Biochemist: What is the target, and where does the binder sit?

Structural biologist: It is an LCCL domain-containing protein from the fungal family Omphalotaceae, possibly just one domain of it. The binder, a nanobody, is modelled against a site made of strands, loops and helices. All structures and binding effects here are computed rather than measured.

Biochemist: The target sequence is: MALPADVTTLNLSGKFQMNKSLSDSTDDMLKVQGVSWINRKAMGAASITVTITHSKNDSGVETLKLVQIVAGVNSAEPEEKVLDWVKATKEIKLFGGPCTTRSKRVSLEEVQEPYLKEGWSSDTLENGCVLVHLAYEGKKGWNTEQTWGIAEVNGGRRHVRRIFLTGPNGEKLYNRIVYDYLGEN

The starting nanobody is: EVQLVESGGGLVQPGGSLRLSCAASGFTFKHFPMSWVRQAPGKGLEWIGRISIFGKTSYNPSLKSLVTISRDNSKNTLYLQMNSLRAEDTATYYCARIDPFGRRRSNPLLSLDYWGQGTTVTVSS

Co-folded model of the target and the binder:
């Protein structure tokens, strides 16, 4: 299910479902992130949907409100990402501890990692993408740098996240996650 | 209060050049993509082009060779450079702010939430 032409990174609002056949497997990445075999099996089997509410005020401050549903079960609290590059600390149940995250809008030219710059639609190249940094602050620390945008995948415009993981033992892993559009909020 | 004030219009001879300015206030200019639109006497609105927050431009294909949009974020100012002007370029030129959160449409004119008062350009010998 492809995105309408008027959905761009300037307004990512909508309902999305992870397309597992178009996405890379997350198993290796989750293993490096310290997720147990049982929890990785559960995540691999579960349907994953995300509702995004994207807003921007007259000061230009952008916010993404994210509600994730896994296997038909509502996530705990909605996540709110303010695109101001200010660190926020939160407990993430899947990773078993505290994580820090920050997000901003960037031009793809400002992104250093080549994998994160690939495959974007012309409107994403024009308007920029959302850069997300997420770090686990526990003993076996890891981080991801992610670009969130829109790309042509399987004959249609889709919401895509490209993920670069640096693991606790220096592992370097790359994933592309593709979402189908389910409709407006 | 969002305000957009165009200037630099006036009378110009065919083949001449003109640079229009748009002074922005009441919002954080550098965080918003911006657009130029024109309306010839007795005609409908014609979208000229847009510029992103990163300076990337897109133009109406019919006008692409005649116009250049730029911005100076340190001066909160949007510019429209017009060259090789013709009588048919006589119009009121409007500066506008892009807001993608309005009604979902492919028409770029419908993404514009605030407009200036316009500045008039007359191309005549």
């Amino acid at each position: 299910m492809a995105l309408p032409a008027d959905v761009t990174t300037l307004n990512l609002s909508g309902k999305f479902q992870m397309n597992k056949s178009l996405s890379d497997s997350t198993d290796d990445m989750l293993k490096v992130q310290g997720v147990s075999w049982i929890n990785r099996k559960a995540m691999g089997a579960a349907s994953i949907t995300v509702t995004i509410t994207h807003s921007k005020n007259d000061s230009g401050v952008e916010t993404l409100k994210l509600v994730q549903i896994v296997a038909g079960v509502n996530s705990a609290e909605p996540e709110e990402k303010v695109l101001d590059w200010v660190k926020a600390t939160k407990e993430i149940k899947l990773f078993g501890g505290p994580c820090t995250t920050r997000s901003k809008r960037v031009s793809l030219e400002e992104v250093q990692e080549p994998y994160l710059k690939e495959g974007w639609s012309s409107d994403t190249l024009e308007n920029g993408c959302v850069l997300v940094h997420l770090a686990y602050e526990g003993k076996k620390g890891w981080n991801t740098e992610q670009t969130w945008g829109i790309a042509e995948v399987n004959g249609g415009r889709r919401h895509v996240r490209r993920i670069f993981l640096t693991g606790p033992n220096g592992e370097k892993l790359y994933n592309r996650i593709v979402y189908d559009y389910l409709g407006e909020n | 209060e969002v305000q957009l004030v165009e200037s630099g219009g006036g009378l110009v001879q065919p083949g001449g050049s003109l640079r229009l300015s748009c002074a922005a206030s009441g919002f954080t200019f550098k965080h918003f993509p911006m657009s130029w639109v024109r309306q010839a006497p007795g005609k409908g609105l014609e979208w000229i082009g847009r510029i992103s927050i990163f300076g990337k431009t897109s133009y109406n294909p019919s006008l692409k060779s005649l116009v250049t949009i730029s911005r100076d974020n340190s001066k909160n100012t949007l510019y429209l450079q017009m060259n090789s002007l013709r009588a048919e370029d006589t119009a009121t030129y409007y500066c506008a702010r892009i807001d993608p959160f309005g009604r979902r449409r492919s028409n770029p004119l419908l993404s514009l939430d605030y407009w200036g008062q316009g500045t008039t350009v007359t191309v005549s010998s």

Numbering runs sequentially along each chain, without an antibody scheme. What happens with T28H and G102R?

Structural biologist: Thr28 in CDR1 hydrogen-bonds to the backbone of target Asp58 and Ser59, while Gly102 in CDR3 has no steady contact. The modelled interaction gets stronger, so this variant becomes the reference for further edits. His28 rests against Ser59 without those bonds, and Arg102 finds no lasting partner, but binder Arg103 gains a salt bridge to target Asp6. A shift in CDR3 may help, though neither edit can be credited alone.

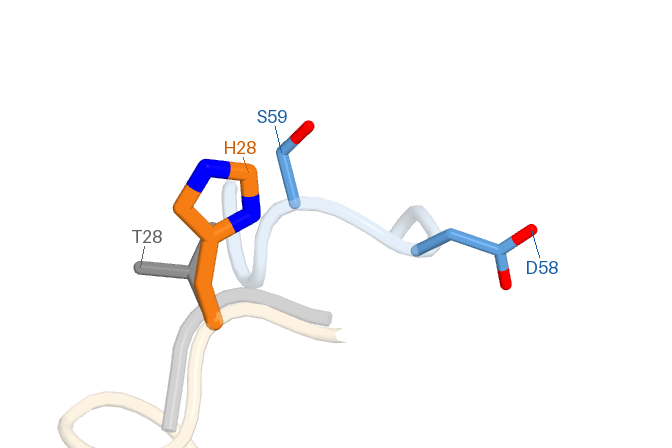
T28H beside target Asp58 and Ser59, with the old side chain gray, the new one orange and target residues blue. Here and below, any dashes link polar atoms that lie close in one sampled model; only those that persist from model to model count as bonds in the text.

Biochemist: What about F54L with F101W?

Structural biologist: Phe54 in CDR2 lies against target Arg105, Val106, Ser107, Asn127 and Gly128, and Phe101 in CDR3 against target Asn11, His54, Ser55 and Lys56. There is a large predicted loss, with no reliable placement of the nanobody. Leucine may cover too little surface, or tryptophan may be too bulky.

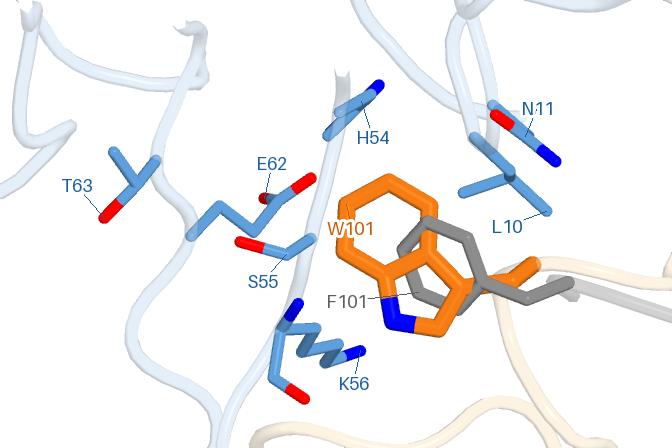
F101W overlaid on the reference pose, near target Asn11, His54 and Lys56.

Biochemist: And F32Y with F101L?

Structural biologist: Phe32 in CDR1 touches target Lys56 and Gly60, and binder Phe101 meets that same lysine. Predicted binding is much weaker, and the binding geometry is uncertain. The added hydroxyl may fit poorly, or leucine may be a poor substitute for a flat ring.

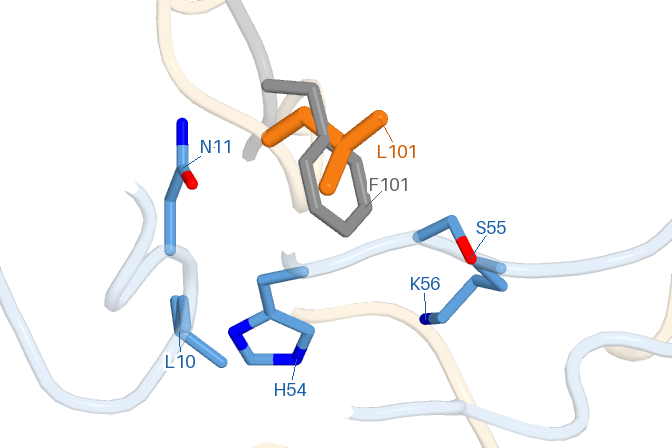
F101L beside target Leu10, Asn11 and His54 through Lys56.

Biochemist: How do H31F and R105S fare?

Structural biologist: His31 in CDR1 touches target Gly60 and hydrogen-bonds through its backbone to target Lys56. Binder Arg105 in CDR3 only grazes target Asp6. The pair brings a large predicted gain, and both edits join the reference.

Phe31 keeps the histidine's contacts, and the Ser105 backbone bonds to Asp6. Binder Pro100 and Arg104 gain hydrogen bonds to target Asn11, and Arg104 now touches target Val7, although binder Arg103 loses its salt bridges to target Asp6 and Glu184. The small serine may let CDR3 settle closer, and phenylalanine may pack better, but their contributions cannot be separated.

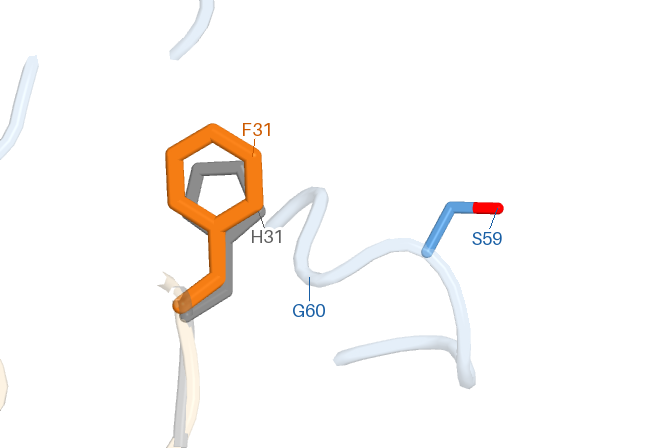
H31F beside target Ser59 and Gly60.

Biochemist: What do R50K and S105Y do?

Structural biologist: Arg50 in CDR2 forms a salt bridge with target Glu126, and binder Ser105 has that backbone bond to Asp6. The edits are predicted to destabilize the complex greatly, leaving no clear arrangement. Lysine keeps the charge but may miss arginine's reach and hydrogen-bond geometry, while tyrosine could crowd CDR3.

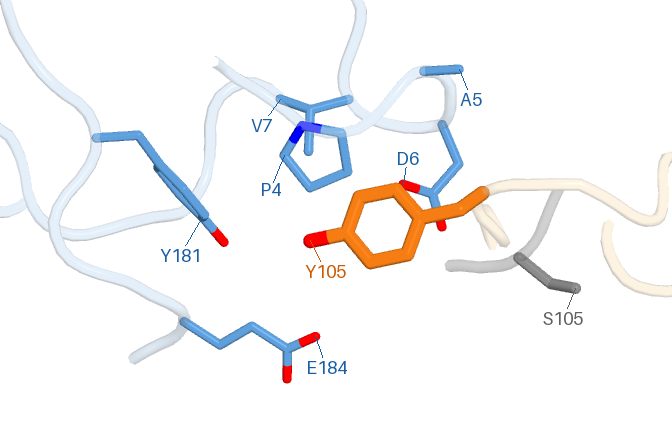
S105Y overlaid on the reference pose, near target Asp6, Val7 and Tyr181.

Biochemist: And R50S with S58Y?

Structural biologist: Both CDR2 residues face target Glu126, Arg50 pairing with it and Ser58 just brushing it. The modelled interaction gets far weaker, and no dependable contacts emerge. Serine cannot replace the salt bridge, and tyrosine may be too large beside the glutamate.

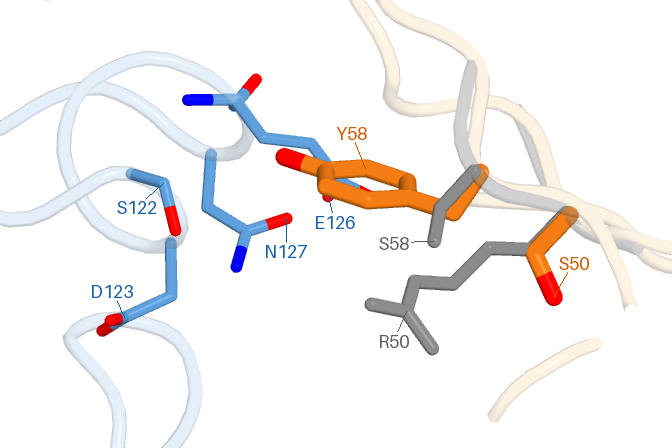
R50S and S58Y overlaid on the reference pose, near target Glu126 and Asn127.

Biochemist: What about F32L and F101H?

Structural biologist: These two binder rings share target Lys56. Replacing them is computed to be highly unfavorable, and the nanobody's position is unresolved. The smaller leucine and more polar histidine may pack less well along the lysine's hydrocarbon stem.

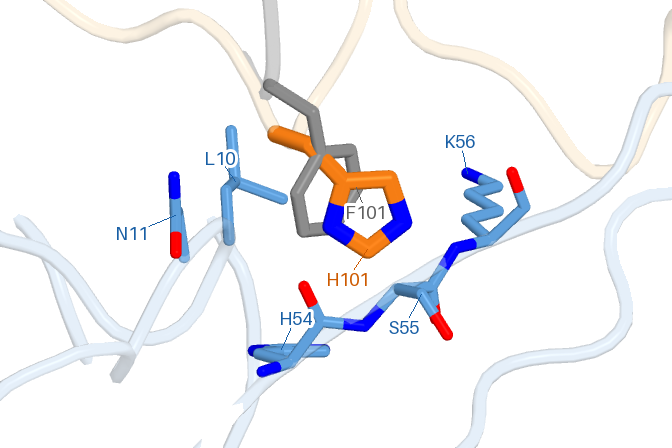
F101H overlaid on the reference pose, near target Asn11, His54 and Lys56.

Biochemist: Suppose F101N comes with R104S?

Structural biologist: Binder Phe101 covers target Asn11 and the His54 strand. Arg104 in CDR3 lies against target Asp6 and Val7 and hydrogen-bonds to Asn11 and the Ser13 backbone. Predicted binding is far weaker, with no trustworthy model of the interface. Two short polar side chains probably cannot span those surfaces.

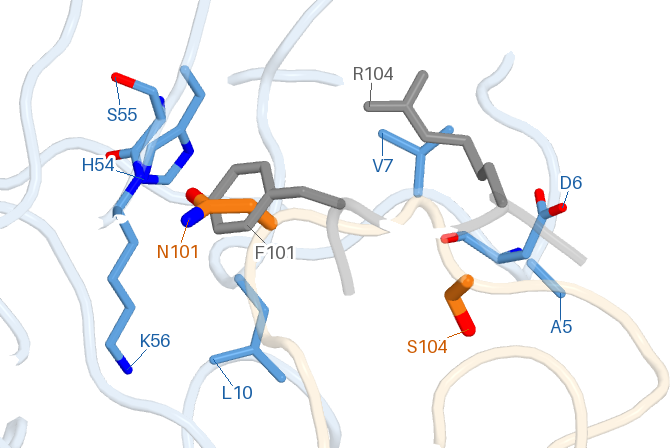
F101N and R104S overlaid on the reference pose, near target Asp6, Val7 and His54.

Biochemist: How about S52V with R97K?

Structural biologist: Ser52 in CDR2 touches target Glu126 and hydrogen-bonds to its backbone. Arg97 in CDR3 has no steady contact in the reference. The predicted loss is large, and the docking is unclear. Valine swaps a hydroxyl for branched bulk, which could break that bond. The reference's contacts do not explain any effect of R97K.

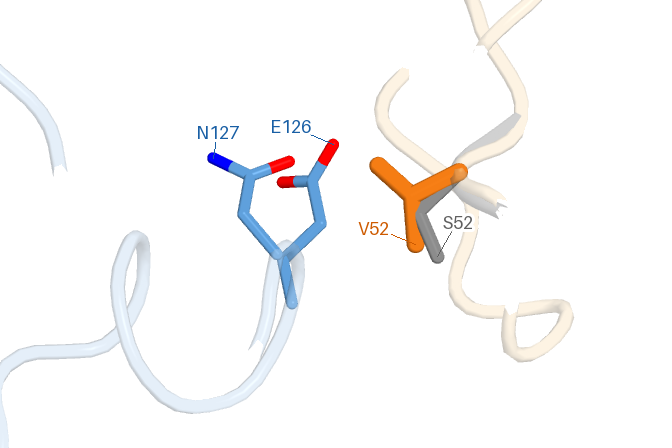
S52V overlaid on the reference pose, near target Glu126 and Asn127.

Biochemist: And F101G with S106A?

Structural biologist: In CDR3, Phe101 rests on the target's His54 strand, while Ser106 hardly reaches target Asp6. This variant is predicted to destabilize the complex severely, and it has no well-defined fit. Removing the whole ring and loosening the backbone seems the likelier cause, though that edit is not isolated.

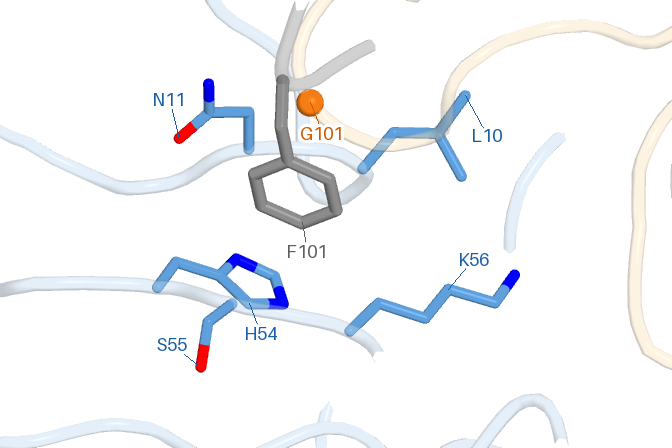
F101G overlaid on the reference pose, near target His54, Ser55 and Lys56.

Biochemist: What if F101L accompanies R104S?

Structural biologist: Binder Phe101 and Arg104 both meet target Asn11. The modelled interaction gets much weaker, without a convincing orientation. Keeping position 101 hydrophobic is apparently not enough, at least when the arginine goes too.

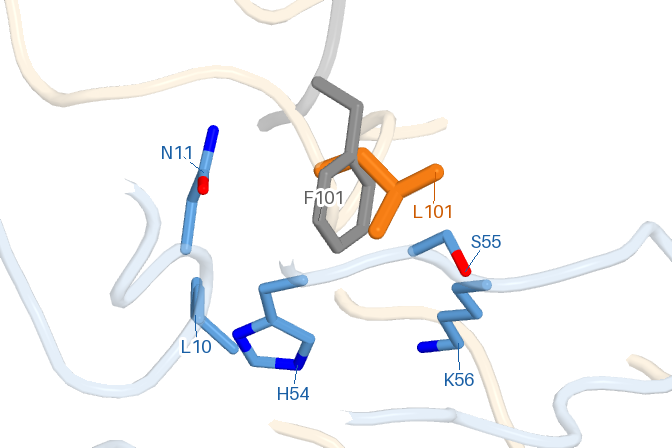
F101L overlaid on the reference pose, near target Leu10, Asn11 and His54.

Biochemist: What do S58H and F101Y give?

Structural biologist: Binder Ser58 skims target Glu126, and Phe101 lies along target His54 through Lys56. The result is a large predicted loss, with the new contacts uncertain. Tyrosine preserves the ring, so its hydroxyl may be unwelcome, or histidine may crowd CDR2.

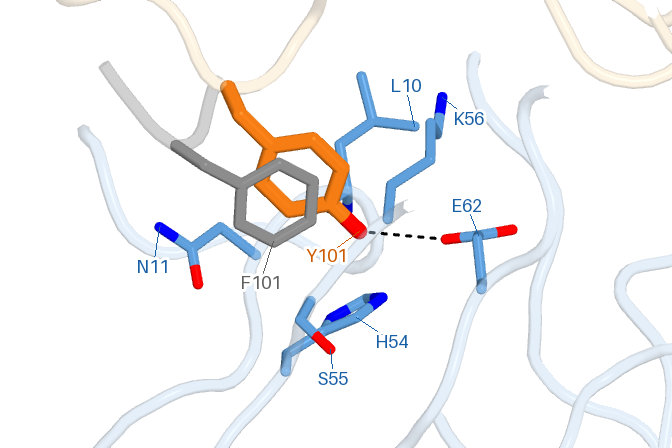
F101Y beside target His54, Lys56 and Glu62.

Biochemist: And F101Y with I53L?

Structural biologist: Ile53 in CDR2 makes only glancing contact with target Arg105, while binder Phe101 covers the same strand as before. Predicted binding is again much weaker, with no settled placement. Both tyrosine variants pair it with an edit at a marginal contact, which casts suspicion on the hydroxyl without proving it responsible.

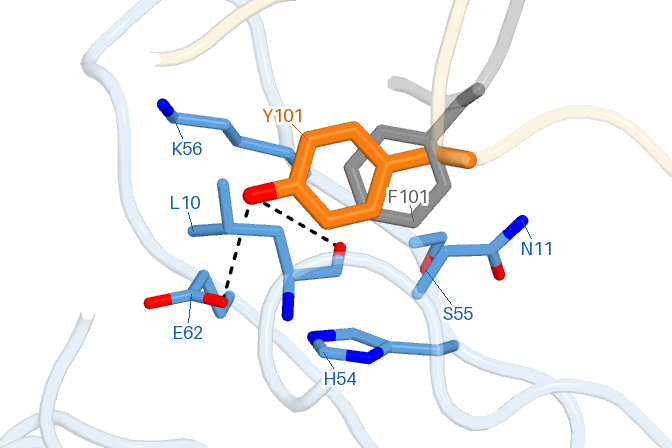
F101Y beside target Asn11, Ser55 and Glu62.

Biochemist: How does K56D with S105Y compare?

Structural biologist: The binder's own Lys56, in CDR2, forms a salt bridge with target Glu109 and touches Glu126. Binder Ser105 bonds to target Asp6. The combination is computed to be very unfavorable, and its interface cannot be defined. Aspartate would probably repel both glutamates, and the bulky tyrosine may contribute.

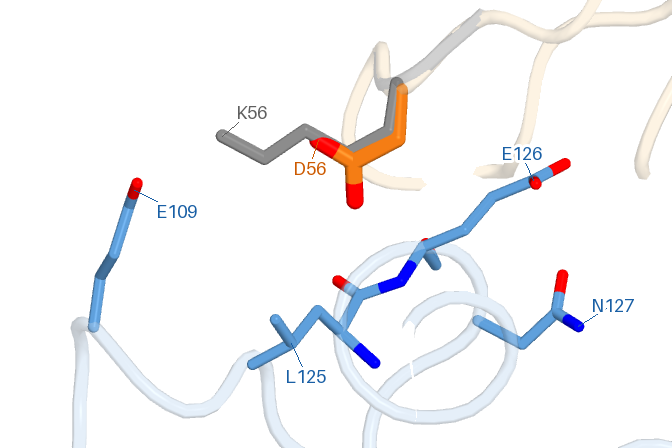
K56D overlaid on the reference pose, near target Glu109 and Glu126.

Biochemist: What about F32Q with R50K?

Structural biologist: Binder Phe32 sits against target Lys56 and Gly60, and binder Arg50 pairs with target Glu126. The modelled interaction gets far weaker, yielding no reliable structure. Glutamine may lose the ring's packing, and lysine may make a poorer salt bridge.

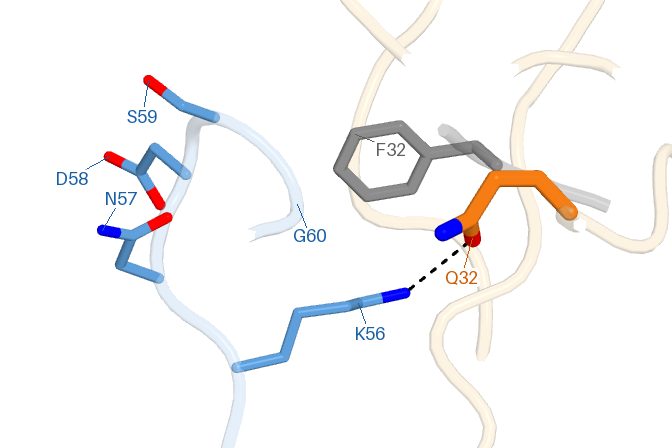
F32Q beside target Lys56 through Gly60.

Biochemist: And F31M with R104Q?

Structural biologist: Binder Phe31 contacts target Lys56 and Gly60, while Arg104 reaches target Asp6, Val7, Asn11 and Ser13. There is a large predicted loss, though here the contacts can still be read. Met31 keeps those of phenylalanine, but Gln104 only brushes Asp6, and the backbone bonds from binder Pro100 and Ser105 disappear. This suggests that arginine braces CDR3 against the target, although methionine may also cost something.

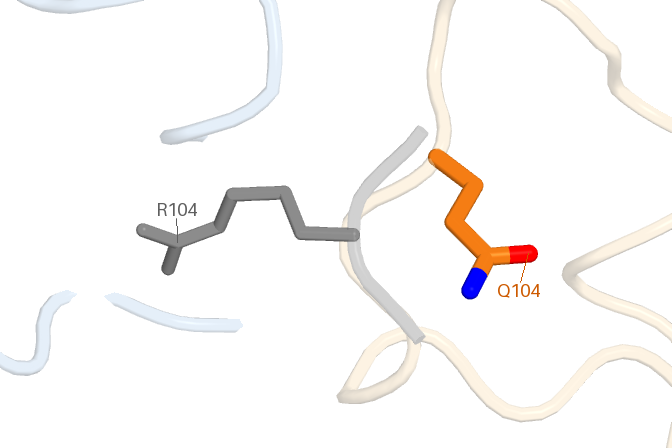
R104Q with the reference binder overlaid on the variant's pose and no target residue near enough to draw.

Biochemist: What happens with F54A and R97I?

Structural biologist: Binder Phe54 covers the patch around target Val106 and Gly128, and binder Arg97 lacks a steady partner. Predicted binding is far weaker, with no clear binding mode. Alanine probably leaves that patch uncovered, and isoleucine might alter the base of CDR3.

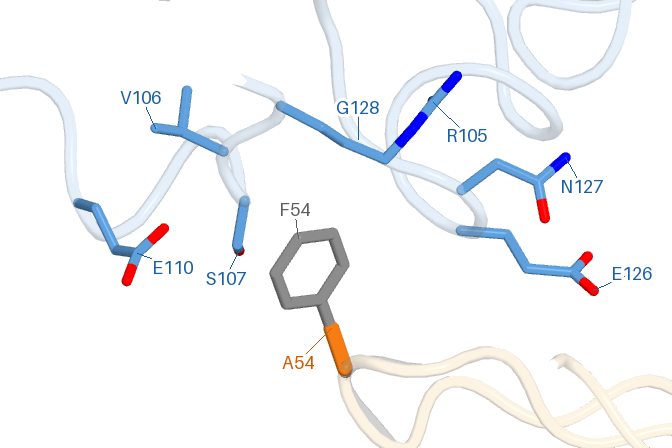
F54A overlaid on the reference pose, near target Arg105, Val106 and Gly128.

Biochemist: Which design comes out best overall?

Structural biologist: The one carrying T28H, H31F, G102R and R105S, whose predicted binding is much stronger than the starting nanobody's. Its sequence is: EVQLVESGGGLVQPGGSLRLSCAASGFHFKFFPMSWVRQAPGKGLEWIGRISIFGKTSYNPSLKSLVTISRDNSKNTLYLQMNSLRAEDTATYYCARIDPFRRRSSNPLLSLDYWGQGTTVTVSS

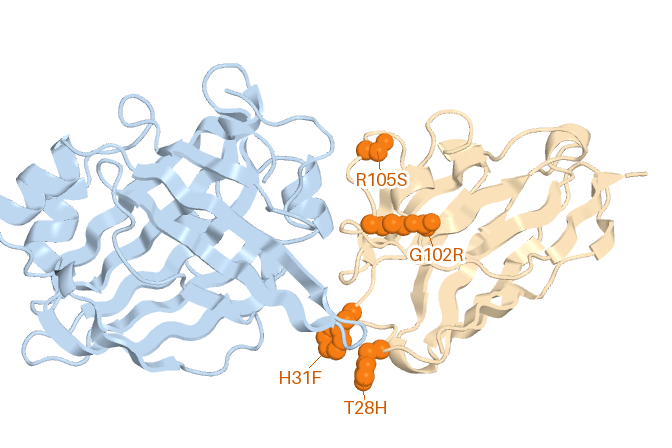
The whole complex, with the target pale blue, the binder pale orange and side chains differing from the start as orange spheres.

Biochemist: So what does this target want from a binder?

Structural biologist: The predictions favor phenylalanines at binder positions 31, 32 and 101 around target Lys56, and another at 54 against the target's Val106 patch. Facing target Glu109 and Glu126, they favor positive Lys56 and Arg50 on the binder, with a small hydrogen-bonding Ser52. In CDR3, they favor a long Arg104 reaching target Asn11 and Ser13, beside a compact Ser105. Binder His28 and Arg102 are favored together, for less obvious reasons.

Because the edits come in pairs, each single-position preference is an inference. With that limit, the predictions argue against replacing Phe101 even with another aromatic, shrinking Phe54 or Arg104, substituting Phe32 or Arg50, putting tyrosine at binder position 105, or pointing a negative charge at the target's glutamates.